Researcher: The target is a CENP-V/GFA domain-containing protein from Chaetothyriales: MSQRPEKVTGGCLCGSIRFDVAFPEEAPWPPNSCSCQCGICRKFSGSLISHDLILMPQQLSDITKAPTYKEYQSSEGGYRSFCSNCGSGLTWKLSFIPDMVIVFLGTIDEEFLMGNKIGDSEEQTEVGLTIKRDGGLCKELTSMNYGHIFWNNRIPGVTDQESLAGPKFPGSFPME

The starting nanobody, numbered sequentially along its chain, is: EVQLVESGGGLVQAGGSLRLSCVASGITISNQWMAWYRQPPGNERDWVATIVGKRINYADSVKGRFTVSRDNAKNTLYLQMNSLEPEDTATYYCWDLKYWIWGQGTLVTVSS

The two are predicted to dock like this:
């Protein structure tokens, strides 16, 4: 397993919003994560499944000062941040849980997800060009140890693959 | 069935101390994202403290006076409350993020 990094980086598509996510020794490693198939996550992300990193606010550098930072209130107490220039969705937070912020995993830089390219490793194969990489944190960042929420919204044969580890919740985290 | 049960509340004079317990059953709480909240009479529920792994964060109003700890062998989360003030009067709730479950609460009354 990969060692705990001091931090990973991410941002929006156009680069006007950049951030660090820190992993000091007292923070959980691997970090907590979940996926969501609710209608709001689908509309906000433009994807059938959102993949979410669950953090304490102290772990995330302050993105609110960027000129393109905007928020949208998607539900009572729920706020989603995005870049007003390129549209990238970045975070979700709940006003009544002030010690939590969700970062969308697709905003983490590719070198941390996939690792760095190994030298001259490009190779044409029957499935196209392949590249070998090392040092990626994909398994650690996508453990989904906090489960797959809104599982009842899954699309049979598309978003319900057997390889999905972790608990499945019909709606949000179980509240009843 | 997943259950959280708070205890240890009561009446205490200002300046006093109490220790609240939250006993979990149906889940193992080691390393879980758990929190203490409180609801003052007639007001909304306020965040008090969070524990995630080894990290513990406190609301500014309780920092230095309250301490969270977790006993994995007893599957119990604690809130040690020192230097209590009348403003600390509330029903205290234990909460688990993963299962989104609350306990029934335990009442703390701090008299002047």
């Amino acid at each position: 397993m990969s060692q705990r990094p001091e931090k990973v980086t991410g941002g929006c598509l156009c680069g006007s919003i950049r951030f660090d996510v820190a992993f000091p020794e007292e923070a959980p490693w691997p970090p907590n994560s979940c996926s969501c198939q609710c209608g709001i996550c689908r509309k906000f992300s433009g994807s059938l499944i959102s993949h979410d990193l669950i953090l304490m606010p102290q772990q995330l550098s302050d993105i609110t000062k960027a000129p393109t930072y905007k928020e949208y209130q998607s539900s009572e107490g729920g706020y989603r941040s995005f870049c007003s220039n390129c549209g990238s969705g970045l975070t979700w937070k709940l006003s009544f849980i002030p010690d939590m912020v969700i970062v969308f995993l697709g905003t983490i830089d590719e070198e941390f997800l996939m690792g760095n390219k190994i030298g001259d490793s490009e190779e044409q194969t029957e499935v196209g060009l392949t590249i070998k990489r090392d040092g990626g944190l994909c398994k650690e960042l996508t453990s989904m140890n906090y489960g797959h929420i809104f599982w009842n919204n899954r699309i049979p044969g598309v978003t319900d693959q057997e390889s999905l580890a972790g608990p499945k919740f019909p709606g949000s985290f179980p509240m009843e | 069935e997943v259950q959280l049960v708070e205890s240890g509340g009561g009446l205490v004079q200002a300046g006093g101390s109490l220790r609240l317990s939250c006993v979990a059953s149906g889940i193992t709480i080691s390393n879980q994202w758990m929190a203490w909240y409180r609801q003052p009479p007639g007001n909304e529920r306020d965040w008090v403290a969070t524990i995630v792994g080894k990290r513990i964060n406190y609301a500014d109003s309780v920092k230095g006076r309250f301490t969270v700890s977790r006993d994995n062998a007893k599957n119990t989360l604690y809130l040690q409350m020192n230097s209590l003030e009348p403003e600390d009067t509330a029903t205290y709730y234990c909460w688990d993020l993963k299962y989104w479950i609350w306990g029934q609460g335990t009442l703390v009354t701090v008299s002047s």

Modeller: All structures and outcomes here are computed predictions, with nothing measured experimentally.

Researcher: The binder's Asn57, in CDR2, hydrogen-bonds to the target's Gln58 and Asp99 and rests against the latter. What does N57S do to affinity?

Modeller: It lowers predicted affinity, so the starting design remains the reference. Serine keeps only the bond to target Asp99, and binder Thr50 loses its own bond to that residue. The shorter side chain probably cannot span both partners.

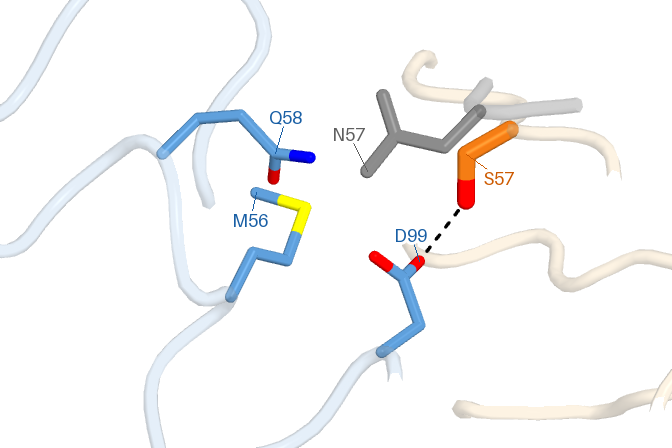
N57S beside target Met56, Gln58 and Asp99, with the old side chain gray, the new one orange and target residues blue. The close-ups each come from a single predicted structure, whose polar contacts are dashed; the text goes by what most predictions agree on, which may be fewer bonds.

Researcher: Trp33 in CDR1 lies against the target's Ile54, Leu55, Met56, Asp99, Met100 and Tyr146, with a backbone hydrogen bond to that tyrosine. Would W33T be worth keeping?

Modeller: No, predicted binding declines sharply. The variant has no reliable bound arrangement, but threonine is presumably too small to cover this largely hydrophobic patch.

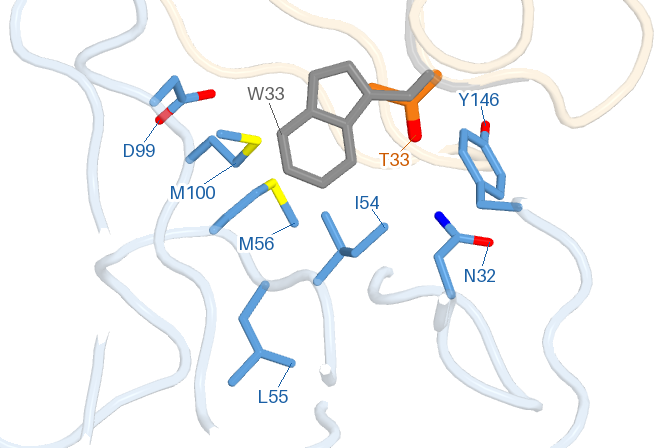
W33T laid onto the reference pose, with target Ile54, Met56, Met100 and Tyr146.

Researcher: Tyr99 in CDR3 only grazes the target's Pro174. Would binding suffer with Y99L?

Modeller: Yes, it is predicted to suffer badly, and the binder can no longer be placed with confidence. The tyrosine's faint contact doesn't explain so large a loss.

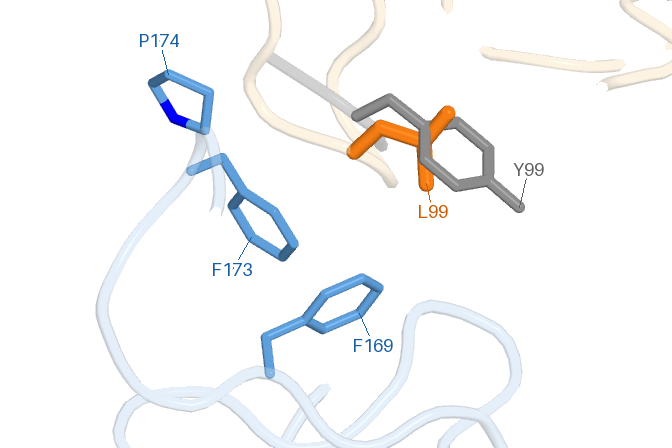
Y99L near target Phe169, Phe173 and Pro174.

Researcher: Arg55 in CDR2 touches the target's Glu26 and Met56, making both a salt bridge and a backbone-to-backbone hydrogen bond with the glutamate. Suppose R55S is introduced. What happens to binding?

Modeller: Predicted binding increases, and this variant becomes the reference. Serine keeps the backbone bond and both packing partners, so the salt bridge appears dispensable. Elsewhere, binder Trp33 parts from target Asp99, and binder Tyr37 loses its bond to target Phe96. The contacts don't account for the gain, though a short side chain may cost less to immobilize.

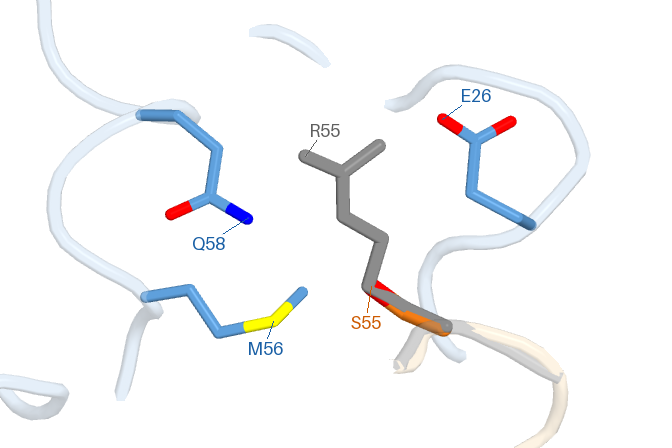
R55S with target Glu26, Met56 and Gln58.

Researcher: Lys98 in CDR3 hydrogen-bonds to the backbone of the target's Asn145 and lies along its Tyr146 and Pro167. Could K98L give a tighter hold?

Modeller: No, the modelled hold is much looser. Leucine touches target Tyr146 and Phe169, but its side chain cannot donate a hydrogen bond. That suggests the lysine's amino group supplies something hydrophobic contact alone cannot.

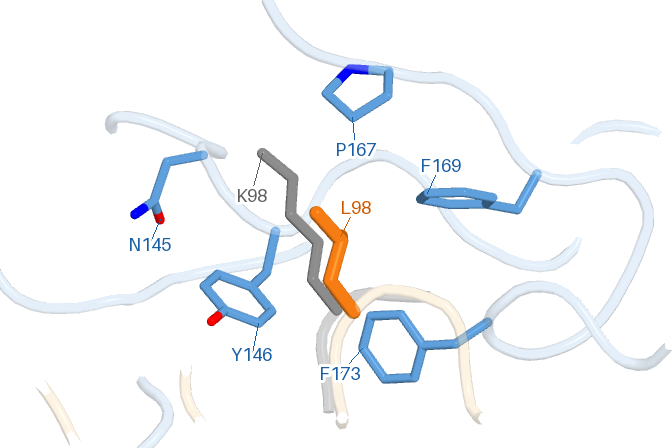
K98L among target Asn145, Tyr146, Pro167 and Phe169.

Researcher: Trp100 in CDR3 now sits against the target's Leu94, Ile97, Phe173 and Pro174. How does W100F affect affinity?

Modeller: Computed affinity falls. Phenylalanine retains target Phe173 and Pro174 but loses Leu94 and Ile97, probably because a single ring cannot bridge the two nonpolar stretches.

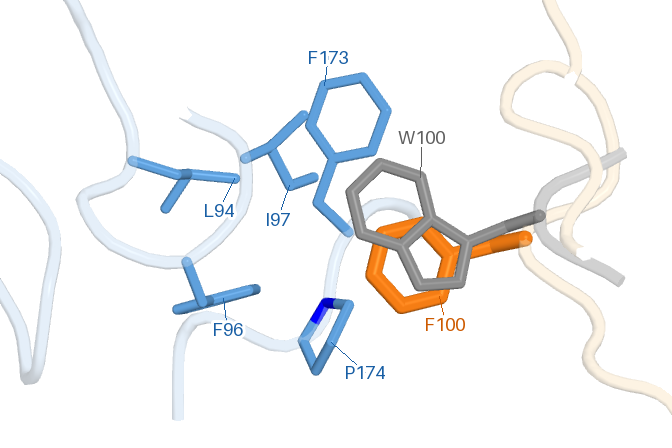
W100F with target Leu94, Ile97, Phe173 and Pro174.

Researcher: Leu97 in CDR3 nestles against the target's Met100 and Tyr146. Would L97R be a swap to keep?

Modeller: No, binding is expected to decline steeply, and no dependable pose emerges. A long, charged side chain is likely a poor fit between a methionine and an aromatic ring at close quarters.

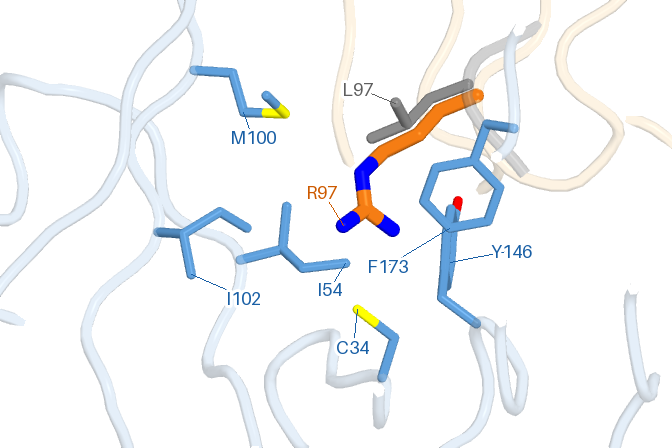
L97R laid onto the reference pose, with target Ile54, Met100, Ile102 and Tyr146.

Researcher: Back at the binder's Trp100, which spans target Leu94, Ile97, Phe173 and Pro174, would W100Y hurt binding?

Modeller: Yes, severely, by prediction. Tyrosine keeps target Phe173 but otherwise shifts to Ile149, Phe169 and Ser172. Binder Trp33 and Tyr37 recover their earlier contacts, while binder Thr50 loses its bond to target Asp99. Both smaller aromatics give up target Ile97, so tryptophan's reach seems important, and the hydroxyl may add a penalty in nonpolar surroundings.

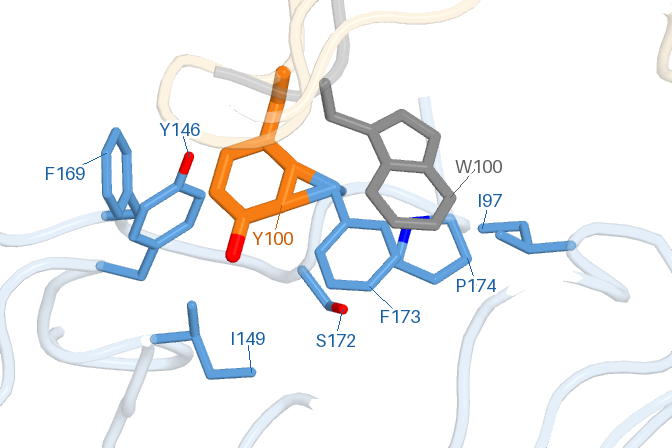
W100Y with target Ile97, Ile149, Phe169, Ser172 and Phe173.

Researcher: Val52 in CDR2 touches just the target's Pro28. What happens to binding if V52Y goes in?

Modeller: Predicted binding decreases. Tyrosine keeps that contact, adds target Asn32 and Met56, and hydrogen-bonds to the asparagine's backbone. Binder Trp33 and Tyr37 gain contacts too, but the bond from binder Thr50 to target Asp99 disappears. The bulky ring may win its contacts by disturbing a more valuable one nearby.

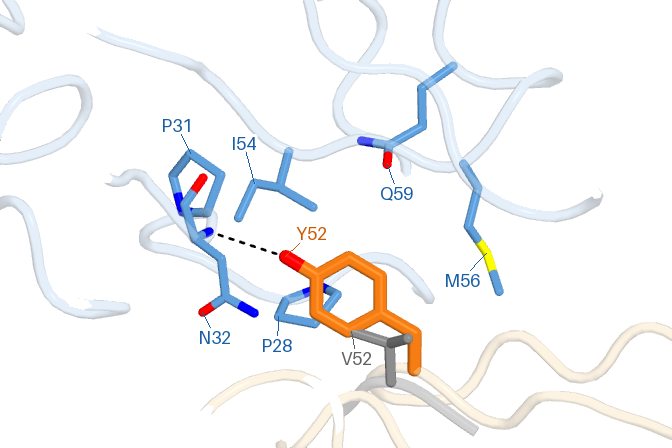
V52Y beside target Pro28, Asn32 and Met56.

Researcher: Ile56 in CDR2 has no consistent contact with the target. Could I56T tighten the hold?

Modeller: Yes, the predicted hold is tighter, and I56T joins R55S in the reference. Threonine only brushes target Met56 and Gln58. Binder Trp33 regains target Asp99, and binder Tyr37 both leans on target Phe96 and bonds to its backbone. Meanwhile, binder Ser55, Leu97 and Lys98 lose packing against target Glu26, Met100 and Pro167, respectively. The benefit may be indirect, through a change in how the binder settles.

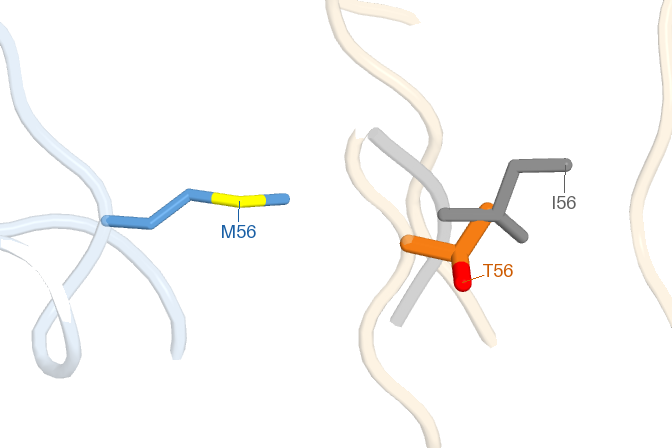
I56T near target Met56.

Researcher: In this reference, the binder's Val52 meets target Pro28 and Met56. What does V52N do to affinity?

Modeller: It raises predicted affinity, so the swap is carried into the reference. Asparagine preserves both contacts and adds a hydrogen bond to target Asn32, with no losses elsewhere. It seems compact enough to reach that polar partner without the disturbance that accompanies tyrosine.

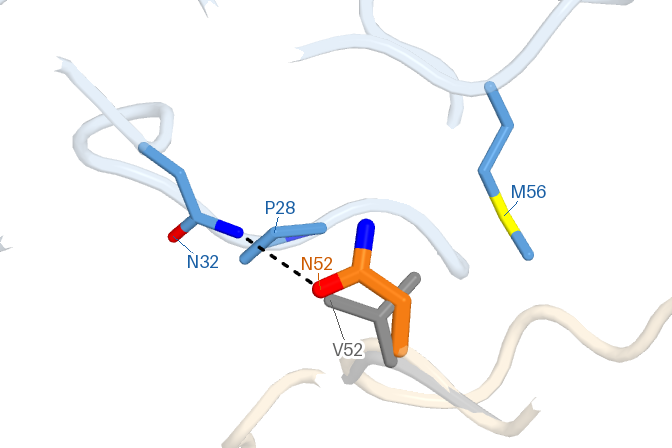
V52N with target Pro28, Asn32 and Met56.

Researcher: Thr50 in CDR2 contacts the target's Met56 and Asp99 and hydrogen-bonds to the aspartate. Would T50D be worth adopting?

Modeller: No, modelled binding drops heavily, leaving no trustworthy pose. The swap replaces a hydrogen-bond donor with a negative charge beside target Asp99, so repulsion is a likely cause.

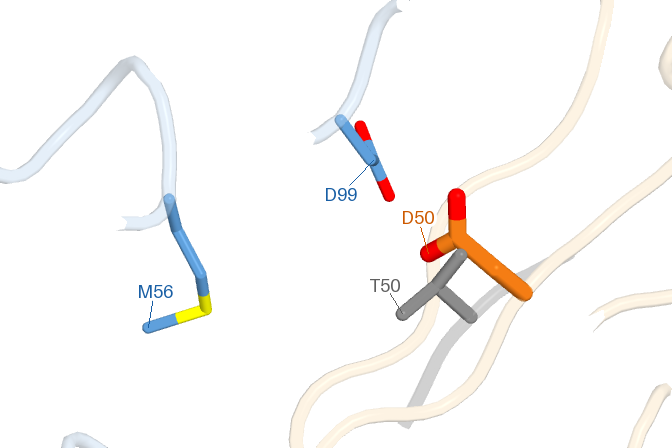
T50D beside target Met56 and Asp99.

Researcher: Would binding suffer if T50I replaced that same threonine, with its contacts to target Met56 and Asp99?

Modeller: Yes, the predicted loss is large, and again the placement is uncertain. Isoleucine is branched like threonine but is bulkier and lacks the hydroxyl, which points to a need for the hydrogen bond, the small size, or both.

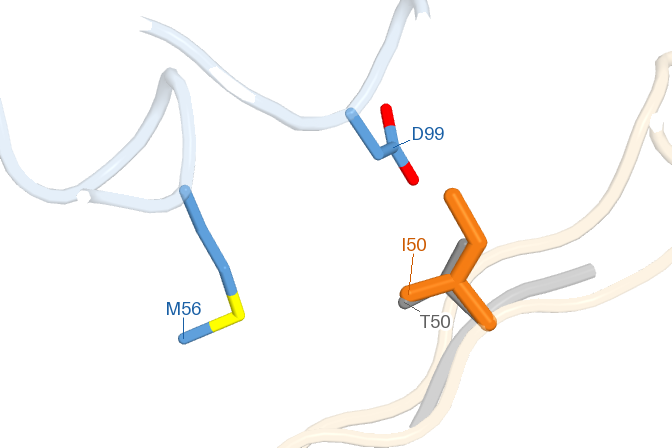
T50I beside target Met56 and Asp99.

Researcher: The binder's Trp33 still covers target Ile54, Leu55, Met56, Asp99, Met100 and Tyr146. Could W33M give a firmer grip?

Modeller: No, the computed grip is far weaker. Methionine keeps only the packing against target Met100 and the backbone bond to target Tyr146. Binder Asn57 gains a bond to target Asp99 and binder Leu97 regains target Met100, without making up the difference. Taken with W33T, this suggests the patch needs tryptophan's broad, flat ring system, beyond simple hydrophobicity.

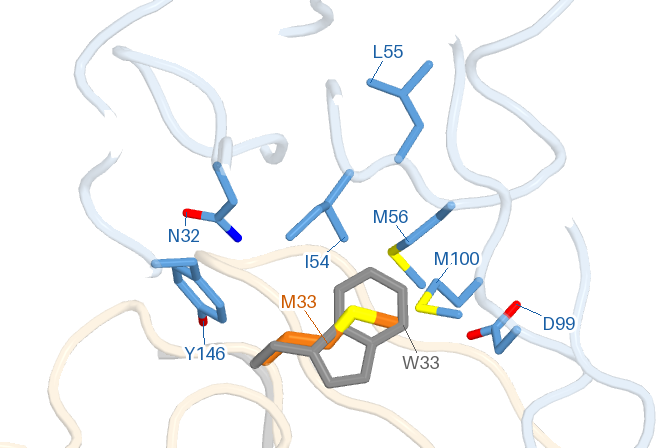
W33M among target Ile54, Leu55, Met56, Asp99, Met100 and Tyr146.

Researcher: Suppose T50R is introduced, where the binder's threonine touches target Met56 and bonds to target Asp99. What happens to binding?

Modeller: It decreases greatly in the prediction. Arginine keeps the methionine contact and forms a salt bridge with the aspartate. However, binder Ser55 loses a hydrogen bond to the backbone of target Glu26, and binder Tyr37 and Asn57 lose packing against target Phe96 and Met56, respectively. The charge is complementary, but the long side chain probably pushes its neighbours out of position.

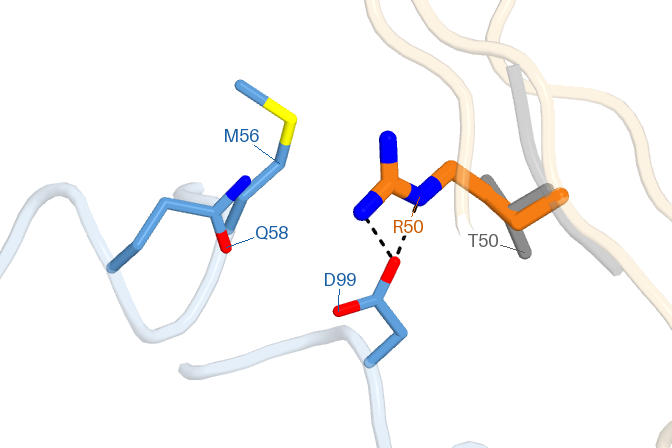
T50R with target Met56, Gln58 and Asp99.

Researcher: Which design comes out best overall?

Modeller: The one carrying V52N/R55S/I56T, which is predicted to bind far better than the starting design and has a confidently modelled interface. Its sequence is: EVQLVESGGGLVQAGGSLRLSCVASGITISNQWMAWYRQPPGNERDWVATINGKSTNYADSVKGRFTVSRDNAKNTLYLQMNSLEPEDTATYYCWDLKYWIWGQGTLVTVSS

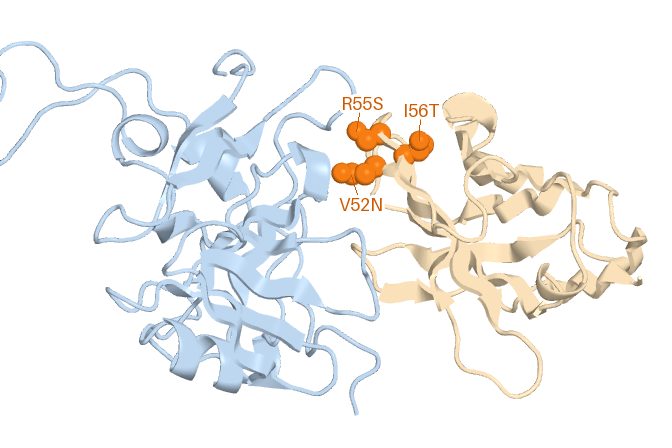
The whole final complex, with the target pale blue, the binder pale orange and the V52N/R55S/I56T side chains as orange spheres.

Researcher: So what does this target want from a binder?

Modeller: The predictions favor two broad aromatic anchors on the binder: Trp33 against the target's Ile54 to Met56 stretch, Met100 and Tyr146, and Trp100 across the target's Ile97, Phe173 and Pro174. In CDR3 they also favor nonpolar Leu97 against target Tyr146, Lys98 donating a hydrogen bond to the backbone of target Asn145, and aromatic Tyr99, which rests on target Phe169 in the final model. Binder Tyr37, Trp47, Trp95 and Trp102 line the target's loop from Phe96 to Asp99, though no swap tests them.

In CDR2, the predictions favor compact polar side chains: Thr50 bonding to target Asp99, Asn52 to target Asn32, Ser55 to the backbone of target Glu26, and Asn57 to target Gln58, with binder Thr56 at the edge. They argue against shrinking either anchor, shortening binder Asn57, or putting arginine at binder position 97, leucine at 98 or 99, tyrosine at 52, or charge or bulk at 50. Even a new salt bridge or extra packing can come with weaker predicted binding when nearby hydrogen bonds are lost.